User: The target is a HAD hydrolase family protein from an Ignavibacteria bacterium.

Target sequence: MVLYNLLSKLKFLLFDLHGVVLPPEDTTGTEKALSDLKKDLLKAENLGLMCGIISATEDLGLIQRVKELGLKEVFSHSIDKVSQAEILLKKYNLGYDNIGFVGDDILDIPLLMKTGFSAAPHSARREVKRIVSYVTKDSEEKTVLSDVLDLISKAREQQANESK

Starting minibinder: SEKKLLKFIMKEMLKYILGEDYDEELIDSIIDIFLNSQSNKDLFQHLKGFYERKFGGEDDEDYKKVKNVKDLKKLVKKYIKEEKEEELQ

Structure prediction before any mutation:
């Protein structure tokens, strides 16, 4: 129940691009991944969940395409992701308990340690997977983001039932 | 200093969490980023929260009594000691 309590407080889900919602850099499959991301962002919107990207990528063309999918916040060139997240917290008047973050690499760990909910894809670095609250399933049927969103949906259903 | 004590606590927790995957140079970099973005007051609350998320503690009498960094240090050391004793049983 600790995990579901963390999930029930989420208002904003942040995630990295490559290795999380897109394939690793310099690989194929970006078009399918962007299509899947668009679907997942609609699902997040239906849950009342704001979404944003924090990425170290410098690919401005890719960033523009991602912005067009309807994200609330997109941070590129992000080496210090904690500082970027704190800009977001002030802008939306949120605390870290309201933030979830999905990351896969060492650069992500400082932010993963601060957020109320943290997740990593099954393919993430071992260090990252040991630190996070949730590791997504190794599945060809679900995207990483869809897996996390299903978990959030279940937590909100359970909380609604307990309030009755 | 309080920041030095927080750094020590973070190292102890990460050594335990990572086990054989622990790399001191890597962890020092992570800790520096974590600590440089917050006030000492906020840093304590974030680290206490991280303890709860990784180790549990909602029903732990000692966790409920943690009010400062020194209390958190004692809690972390006690937890790790008790886990090592359980592994030997």
């Amino acid at each position: 129940m600790v995990l579901y309590n963390l999930l029930s407080k989420l208002k904003f889900l942040l995630f990295d691009l490559h290795g999380v919602v897109l394939p690793p850099e310099d690989t194929t499959g970006t078009e399918k991944a962007l299509s899947d991301l668009k679907k997942d962002l609609l699902k997040a919107e239906n849950l009342g969940l704001m979404c944003g990207i924090i990425s170290a990528t410098e690919d401005l063309g890719l960033i523009q395409r991602v912005k067009e999918l309807g994200l609330k916040e997109v941070f590129s060139h992000s080496i210090d992701k904690v500082s970027q997240a704190e800009i977001l917290l002030k802008k939306y008047n949120l605390g870290y308990d309201n933030i979830g973050f999905v990351g896969d690499d060492i650069l992500d760990i400082p932010l993963l340690m601060k957020t109320g909910f943290s997740a990593a894809p099954h393919s993430a670095r071992r260090e990252v997977k040991r630190i996070v609250s949730y590791v997504t399933k190794d599945s060809e049927e679900k995207t990483v983001l869809s897996d996390v969103l299903d978990l959030i949906s279940k937590a909100r259903e359970q909380q609604a039932n307990e309030s009755k | 200093s309080e920041k030095k004590l927080l750094k020590f606590i973070m190292k102890e927790m990460l050594k335990y969490i990572l086990g054989e995957d622990y790399d001191e140079e890597l962890i020092d970099s992570i800790i520096d980023i974590f600590l440089n973005s917050q006030s000492n007051k906020d840093l304590f609350q974030h680290l206490k929260g991280f303890y709860e998320r990784k180790f549990g503690g909602e029903d732990d009498e000692d966790y409920k009594k943690v009010k400062n960094v020194k209390d958190l240090k004692k809690l972390v050391k006690k937890y790790i000691k008790e886990e090592k004793e359980e592994e030997l049983q």

Reply: All structures and binding outcomes here are computed predictions, not measurements.

User: What is the expected affinity change for the binder variant Lys3Arg + His46Asp?

Reply: A large increase, so both edits are kept. Asp46, in binder helix 3, retains histidine's contact with target Tyr96 and adds a salt bridge to target Lys114, which probably outweighs repulsion from target Glu86. Arg3 makes no lasting contact.

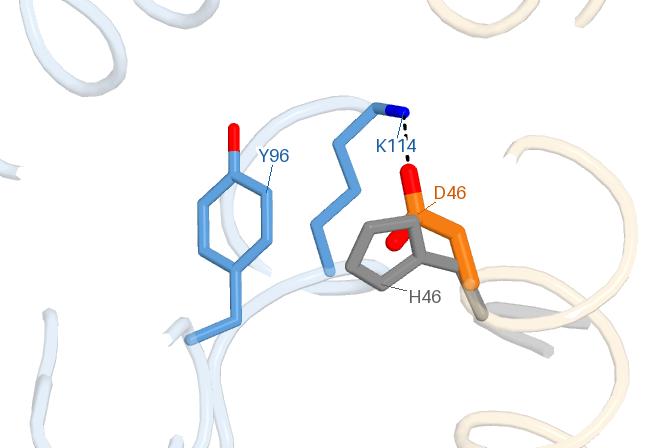
His46Asp beside target Tyr96 and Lys114, with the old side chain gray, the new one orange and target residues blue. Throughout, dashed lines are the polar contacts of just the one model drawn; some don't hold up in repeat predictions, and the text doesn't count them.

User: Does Leu26Phe + Phe34Trp gain or lose affinity against the best design so far?

Reply: It loses much predicted affinity and is dropped. In binder helix 2, Phe26 reaches target Ile109 as well as Ile106, and Trp34 still meets target Met113 and Lys114. These contacts don't explain the loss.

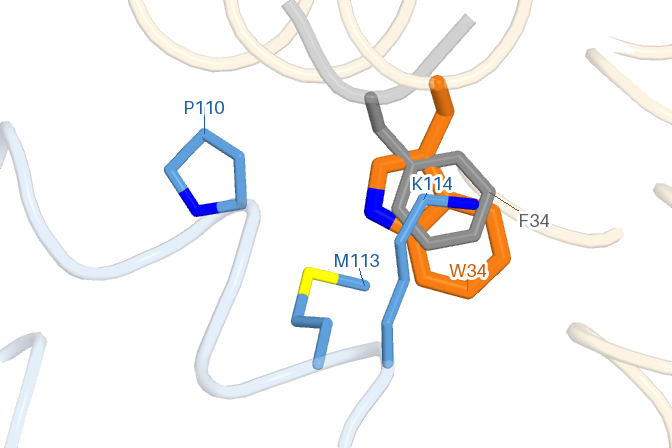
Phe34Trp with target Pro110, Met113 and Lys114.

User: True or false: with Tyr22Glu + Ser37Gly + Phe50Leu, the binder no longer binds as well.

Reply: True, predicted binding is far weaker, so it is discarded. Binder loop residue 22 trades a hydrogen bond to target Glu127 for likely repulsion, though it gains a salt bridge to target Arg126. Gly37 loses target Val82. In helix 3, Phe50 rested against target Met113 and Ile131, whereas leucine only grazes Met113.

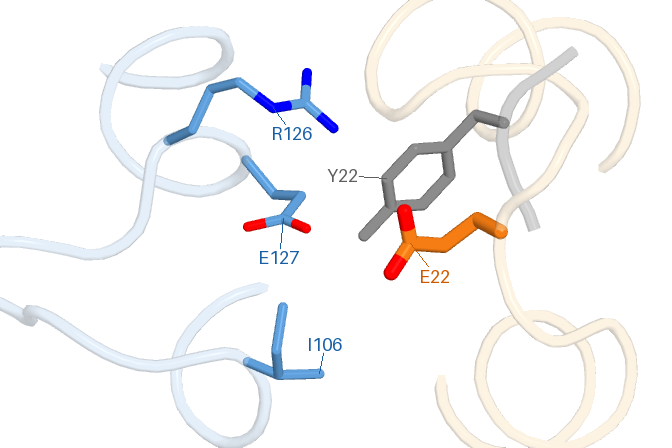
Tyr22Glu with target Ile106, Arg126 and Glu127.

User: Is Leu26Lys + Ile27Val + Asn36Lys bad news for binding?

Reply: No, predicted binding improves, making this the best design so far. Binder position 26 exchanges contact with target Ile106 for a salt bridge to Glu127, despite nearby target Arg125. Loop position 36, previously unengaged, pairs with target Asp80, while Val27 has no stable partner. The new charge pairs plausibly help.

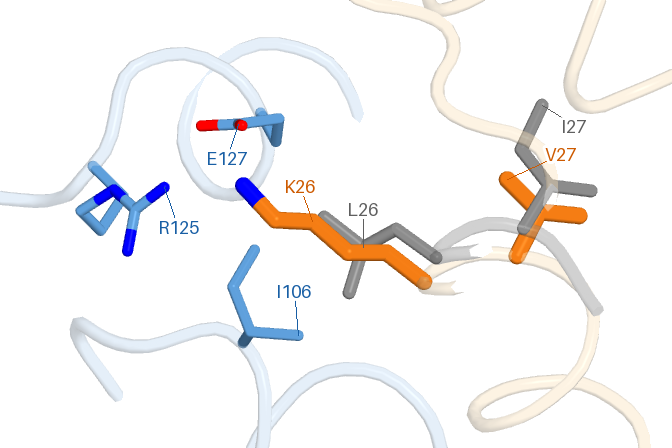
Leu26Lys + Ile27Val with target Ile106, Arg125 and Glu127.

User: What affinity change is expected for Ile17Val + Phe34His + Lys36Arg?

Reply: A large decrease, so none is kept. Val17, in binder helix 1, still touches target Arg130 and Ile131. The more polar His34 hydrogen-bonds to the backbone of target Pro110 but leaves Met113, and Arg36 loses the bridge to target Asp80. Either loss could matter.

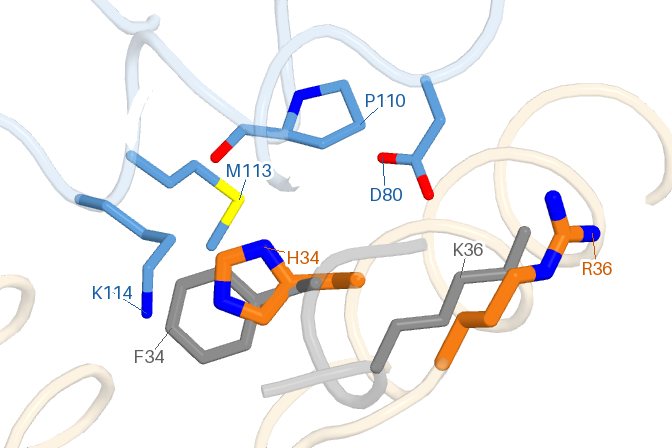
Phe34His + Lys36Arg with target Asp80, Pro110, Met113 and Lys114.

User: Explain whether Gln38Ala + Phe50Asn gains or loses affinity.

Reply: It is predicted to lose heavily and is set aside. The binder cannot be placed reliably, so its new contacts are unknown. Its loop residue Gln38 only brushed target Glu86, making the small, polar replacement for Phe50, beside hydrophobic target Met113 and Ile131, the likelier cause.

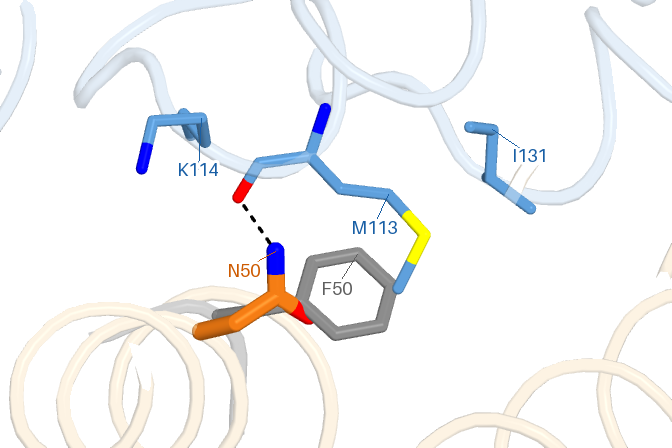
Phe50Asn with target Met113, Lys114 and Ile131.

User: True or false: Leu18Ala + Leu43Asn + Phe50Ile weakens binding.

Reply: True, predicted binding falls sharply, and the variant is rejected. No dependable complex emerges. Binder Leu18, in helix 1, lay against target Glu127, Arg130 and Ile131, while Leu43 hardly reached target Lys114. Shortening Leu18 while removing Phe50's ring may leave target Ile131 poorly covered.

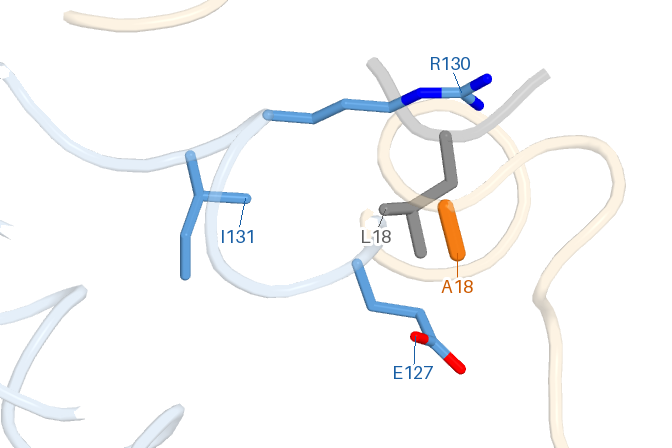
Leu18Ala with target Glu127, Arg130 and Ile131.

User: Is Lys36Leu + Asp46Ser bad news?

Reply: Yes, predicted binding is far worse, so both charged residues stay. The neutral replacements lose the salt bridges to target Asp80 and Lys114 and merely skim the surface, suggesting that at least one pair matters.

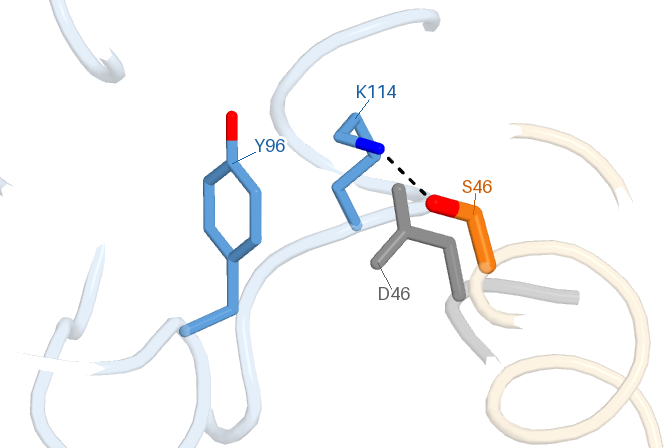
Asp46Ser with target Tyr96 and Lys114.

User: What is the expected affinity change for Lys36Arg + Arg53Gln + Glu58Asp?

Reply: A decrease, so it is not adopted. This time binder Arg36 keeps the bridge to target Asp80, and loop residue Asp58 gains a hydrogen bond to target Asn5. In helix 3, Arg53 lay against target Leu6, Thr115 and Gly116 and bonded to the backbone from Met113 to Thr115. Gln53 finds hydrogen bonds to target Leu112, Thr115, Ser118 and Ser133, but may miss arginine's packing.

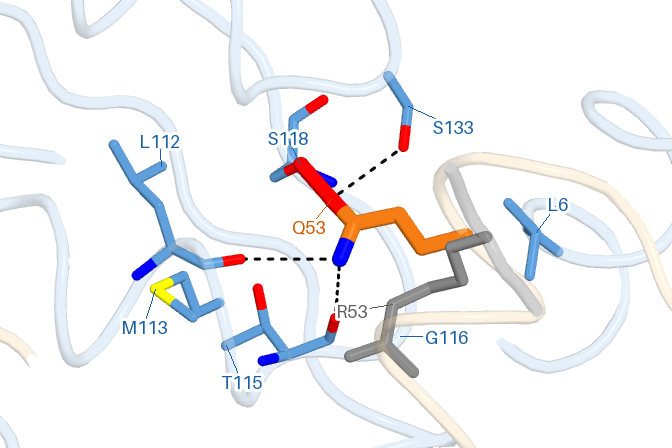
Arg53Gln with target Leu6, Leu112, Thr115, Ser118 and their neighbors.

User: Does Leu14Phe + Phe34His + Phe50Trp gain or lose affinity?

Reply: It loses a great deal in the prediction and is dropped. Its placement is uncertain. All three original binder residues touched target Met113, so changing their sizes and polarity together may spoil a shared fit.

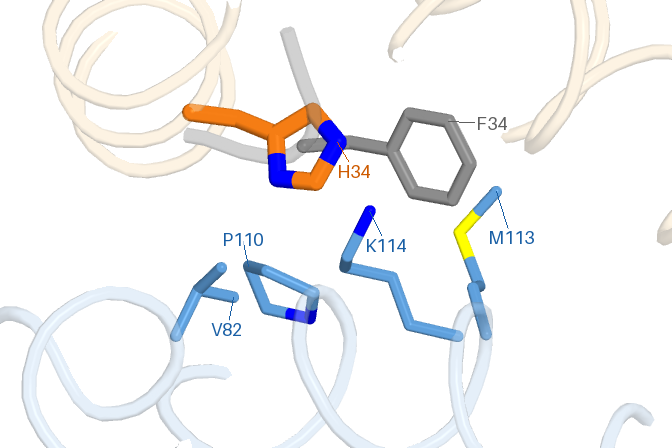
Phe34His with target Val82, Pro110, Met113 and Lys114.

User: True or false: Ile17Val + Ser37Lys + Phe50Lys binds less well than the best design so far.

Reply: True, far less well by prediction, so it goes no further. There is no trustworthy arrangement to inspect. Binder Ser37 had only marginal contacts, whereas Lys50 would bring a probably costly charge to hydrophobic target Met113 and Ile131.

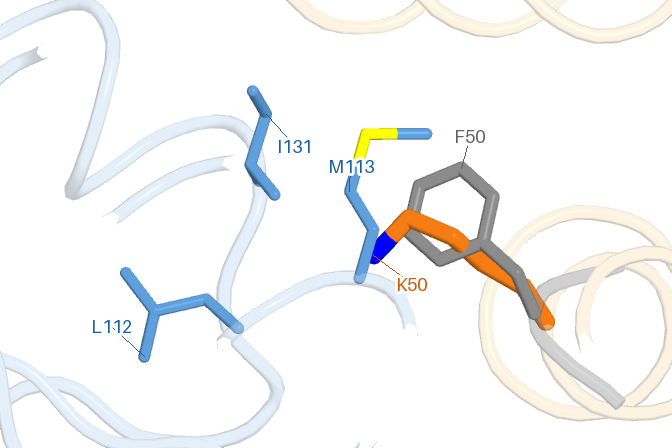
Phe50Lys, overlaid on the earlier design's pose, with target Leu112, Met113 and Ile131.

User: Is Leu18Pro + Phe34Met + Arg53Lys bad news for binding?

Reply: Yes, expected binding drops steeply, and nothing is retained. The complex is too uncertain to show why. Proline could disrupt binder helix 1, methionine lacks Phe34's ring, and lysine offers fewer hydrogen bond donors than Arg53.

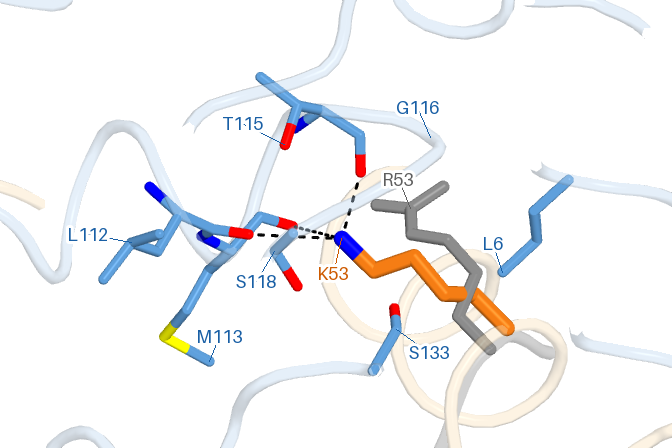
Arg53Lys with target Leu6, Met113, Thr115, Gly116 and their neighbors.

User: How is affinity expected to change with Leu18Tyr + Asp21Trp?

Reply: It decreases, so both edits are left behind. Binder Tyr18 keeps leucine's partners and adds a hydrogen bond to the backbone of target Glu127. Loop residue Trp21 rests on target Arg126 and Arg130 but forfeits aspartate's salt bridges to them, and binder Lys36 loses its bridge too. The missing charge pairs may be responsible.

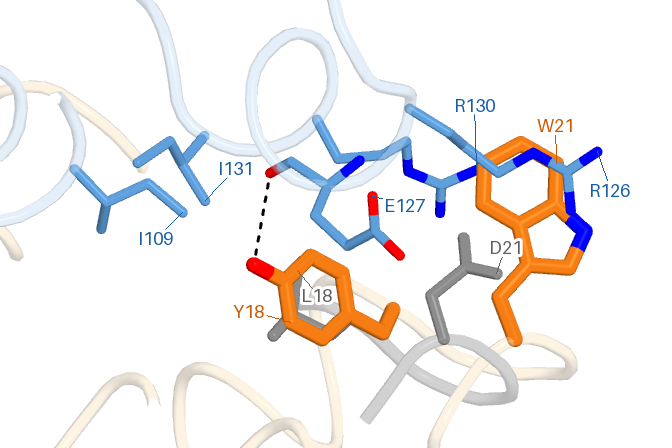
Leu18Tyr + Asp21Trp with target Arg126, Glu127, Arg130 and Ile131.

User: Explain whether Ile17Tyr + Phe34Trp gains or loses affinity.

Reply: Computed affinity falls greatly, and the variant is discarded. No reliable geometry is available. Bulkier side chains might crowd target Arg130 and Ile131 at binder position 17, or target Met113 and Lys114 at position 34.

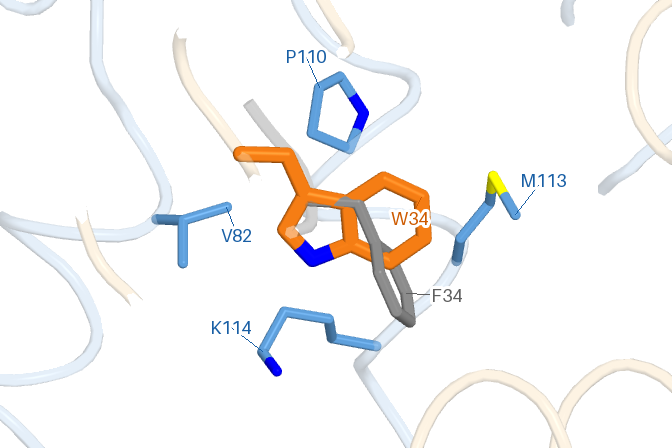
Phe34Trp with target Val82, Pro110, Met113 and Lys114.

User: True or false: with Met10Ala + Leu35Met, the binder no longer binds as well.

Reply: False, it is predicted to bind better and becomes the best design so far. Ala10, in binder helix 1, gives up target Met113, and position 35 in helix 2 has no lasting contact either way. Binder Lys54 gains hydrogen bonds to the backbone of target Ile131 and Val132, so the benefit may be indirect.

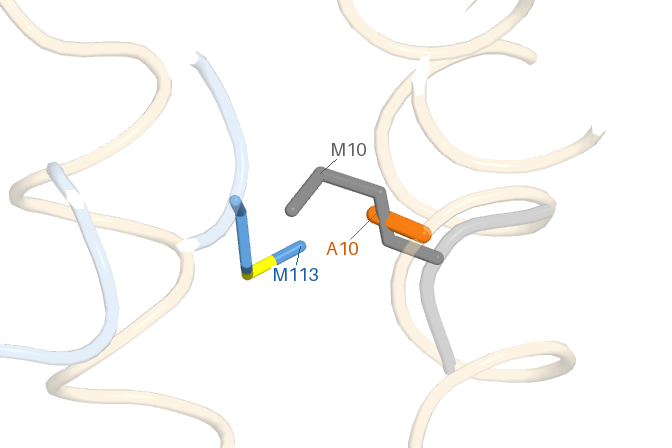
Met10Ala with target Met113.

User: Is Leu14Trp + Lys54Tyr bad news?

Reply: Yes, modelled binding is much weaker, so neither is kept. The binder's position is unresolved. Tyrosine probably cannot reproduce Lys54's bonds from helix 3 to the target backbone at Arg130, Ile131 and Val132, and tryptophan may fit poorly where Leu14, in helix 1, met target Met113 and Ile131.

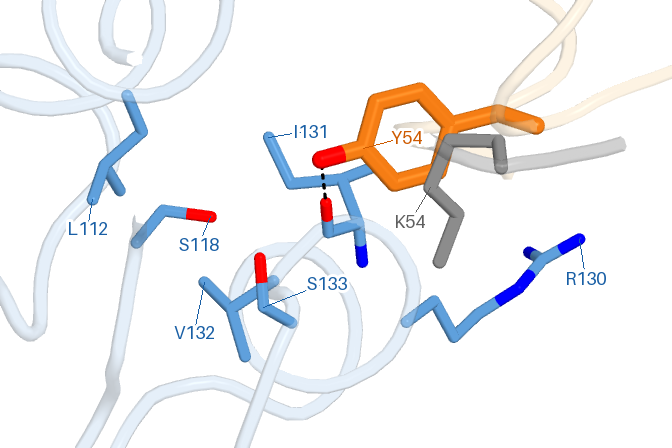
Lys54Tyr with target Arg130, Ile131, Val132 and their neighbors.

User: What affinity change is expected for Phe50Leu + Arg53Tyr?

Reply: A large decrease, so the best design so far stands. Binder Leu50 touches target Met113 but no longer Ile131. Tyr53 still lies against target Leu6 and Gly116 but lacks arginine's backbone hydrogen bonds. Both losses plausibly contribute.

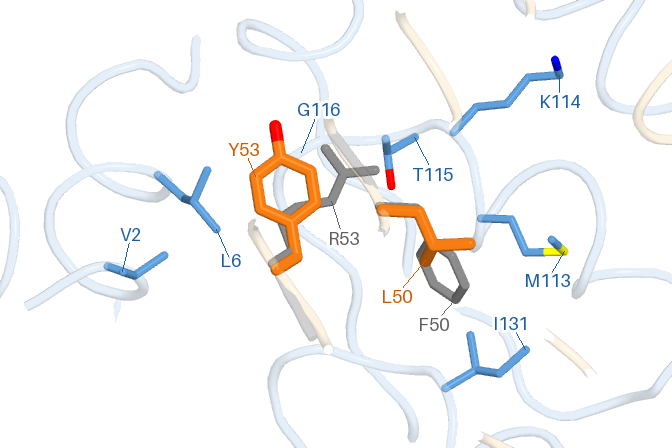
Phe50Leu + Arg53Tyr with target Leu6, Met113, Gly116, Ile131 and their neighbors.

User: Does Leu14Trp + Phe34Leu gain or lose affinity?

Reply: It loses much predicted affinity and is rejected. Binder Trp14 adds contacts with target Ile109 and Glu127, but Leu34 lets go of target Lys114. Binder Leu18, Ile30 and Lys36 also lose interactions with target Ile131, Pro110 and Asp80, respectively, suggesting a shifted interface.

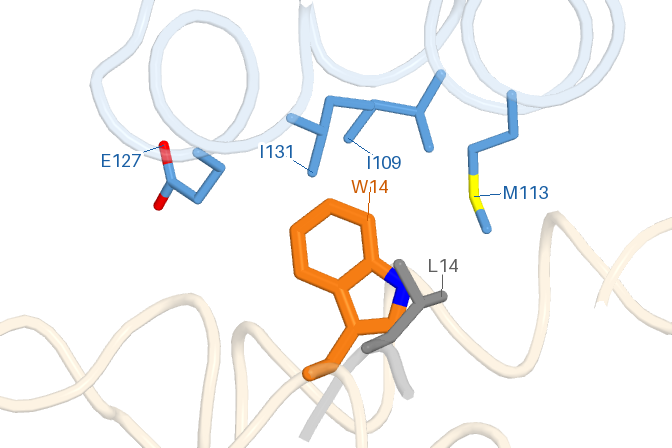
Leu14Trp with target Ile109, Met113, Glu127 and Ile131.

User: Which design is best overall?

Reply: The one carrying Lys3Arg + Met10Ala + Leu26Lys + Ile27Val + Leu35Met + Asn36Lys + His46Asp. It is predicted to bind far better than the start, with a confidently modelled interface.

Its sequence: SERKLLKFIAKEMLKYILGEDYDEEKVDSIIDIFMKSQSNKDLFQDLKGFYERKFGGEDDEDYKKVKNVKDLKKLVKKYIKEEKEEELQ

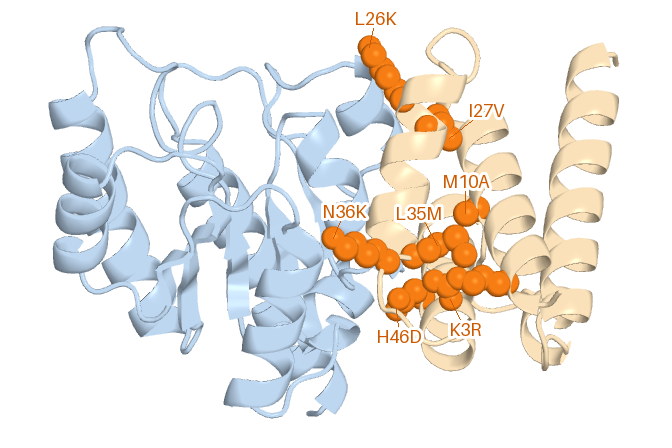
The final complex, with the target pale blue, the binder pale orange and side chains that differ from the start as orange spheres.

User: What does this target want from a binder?

Reply: The predictions favor a hydrophobic center surrounded by complementary charges. Binder Leu14, Ile17, Leu18, Phe34 and Phe50 cover the patch around target Met113 and Ile131, while binder Ile30 and Ile33 extend it toward target Pro110.

Around this center, they favor aspartate at binder position 21 for target Arg126 and Arg130, and at 46 for target Lys114, with lysine at 26 for target Glu127 and at 36 for target Asp80. Binder Arg53 and Lys54 supply long side chains that hydrogen-bond to the target backbone.

They disfavor replacing either central phenylalanine, resizing the neighboring helix 1 residues at 14, 17 and 18, removing the salt bridges, or substituting Arg53 or Lys54. Because edits always come in groups, each position's individual importance remains an inference.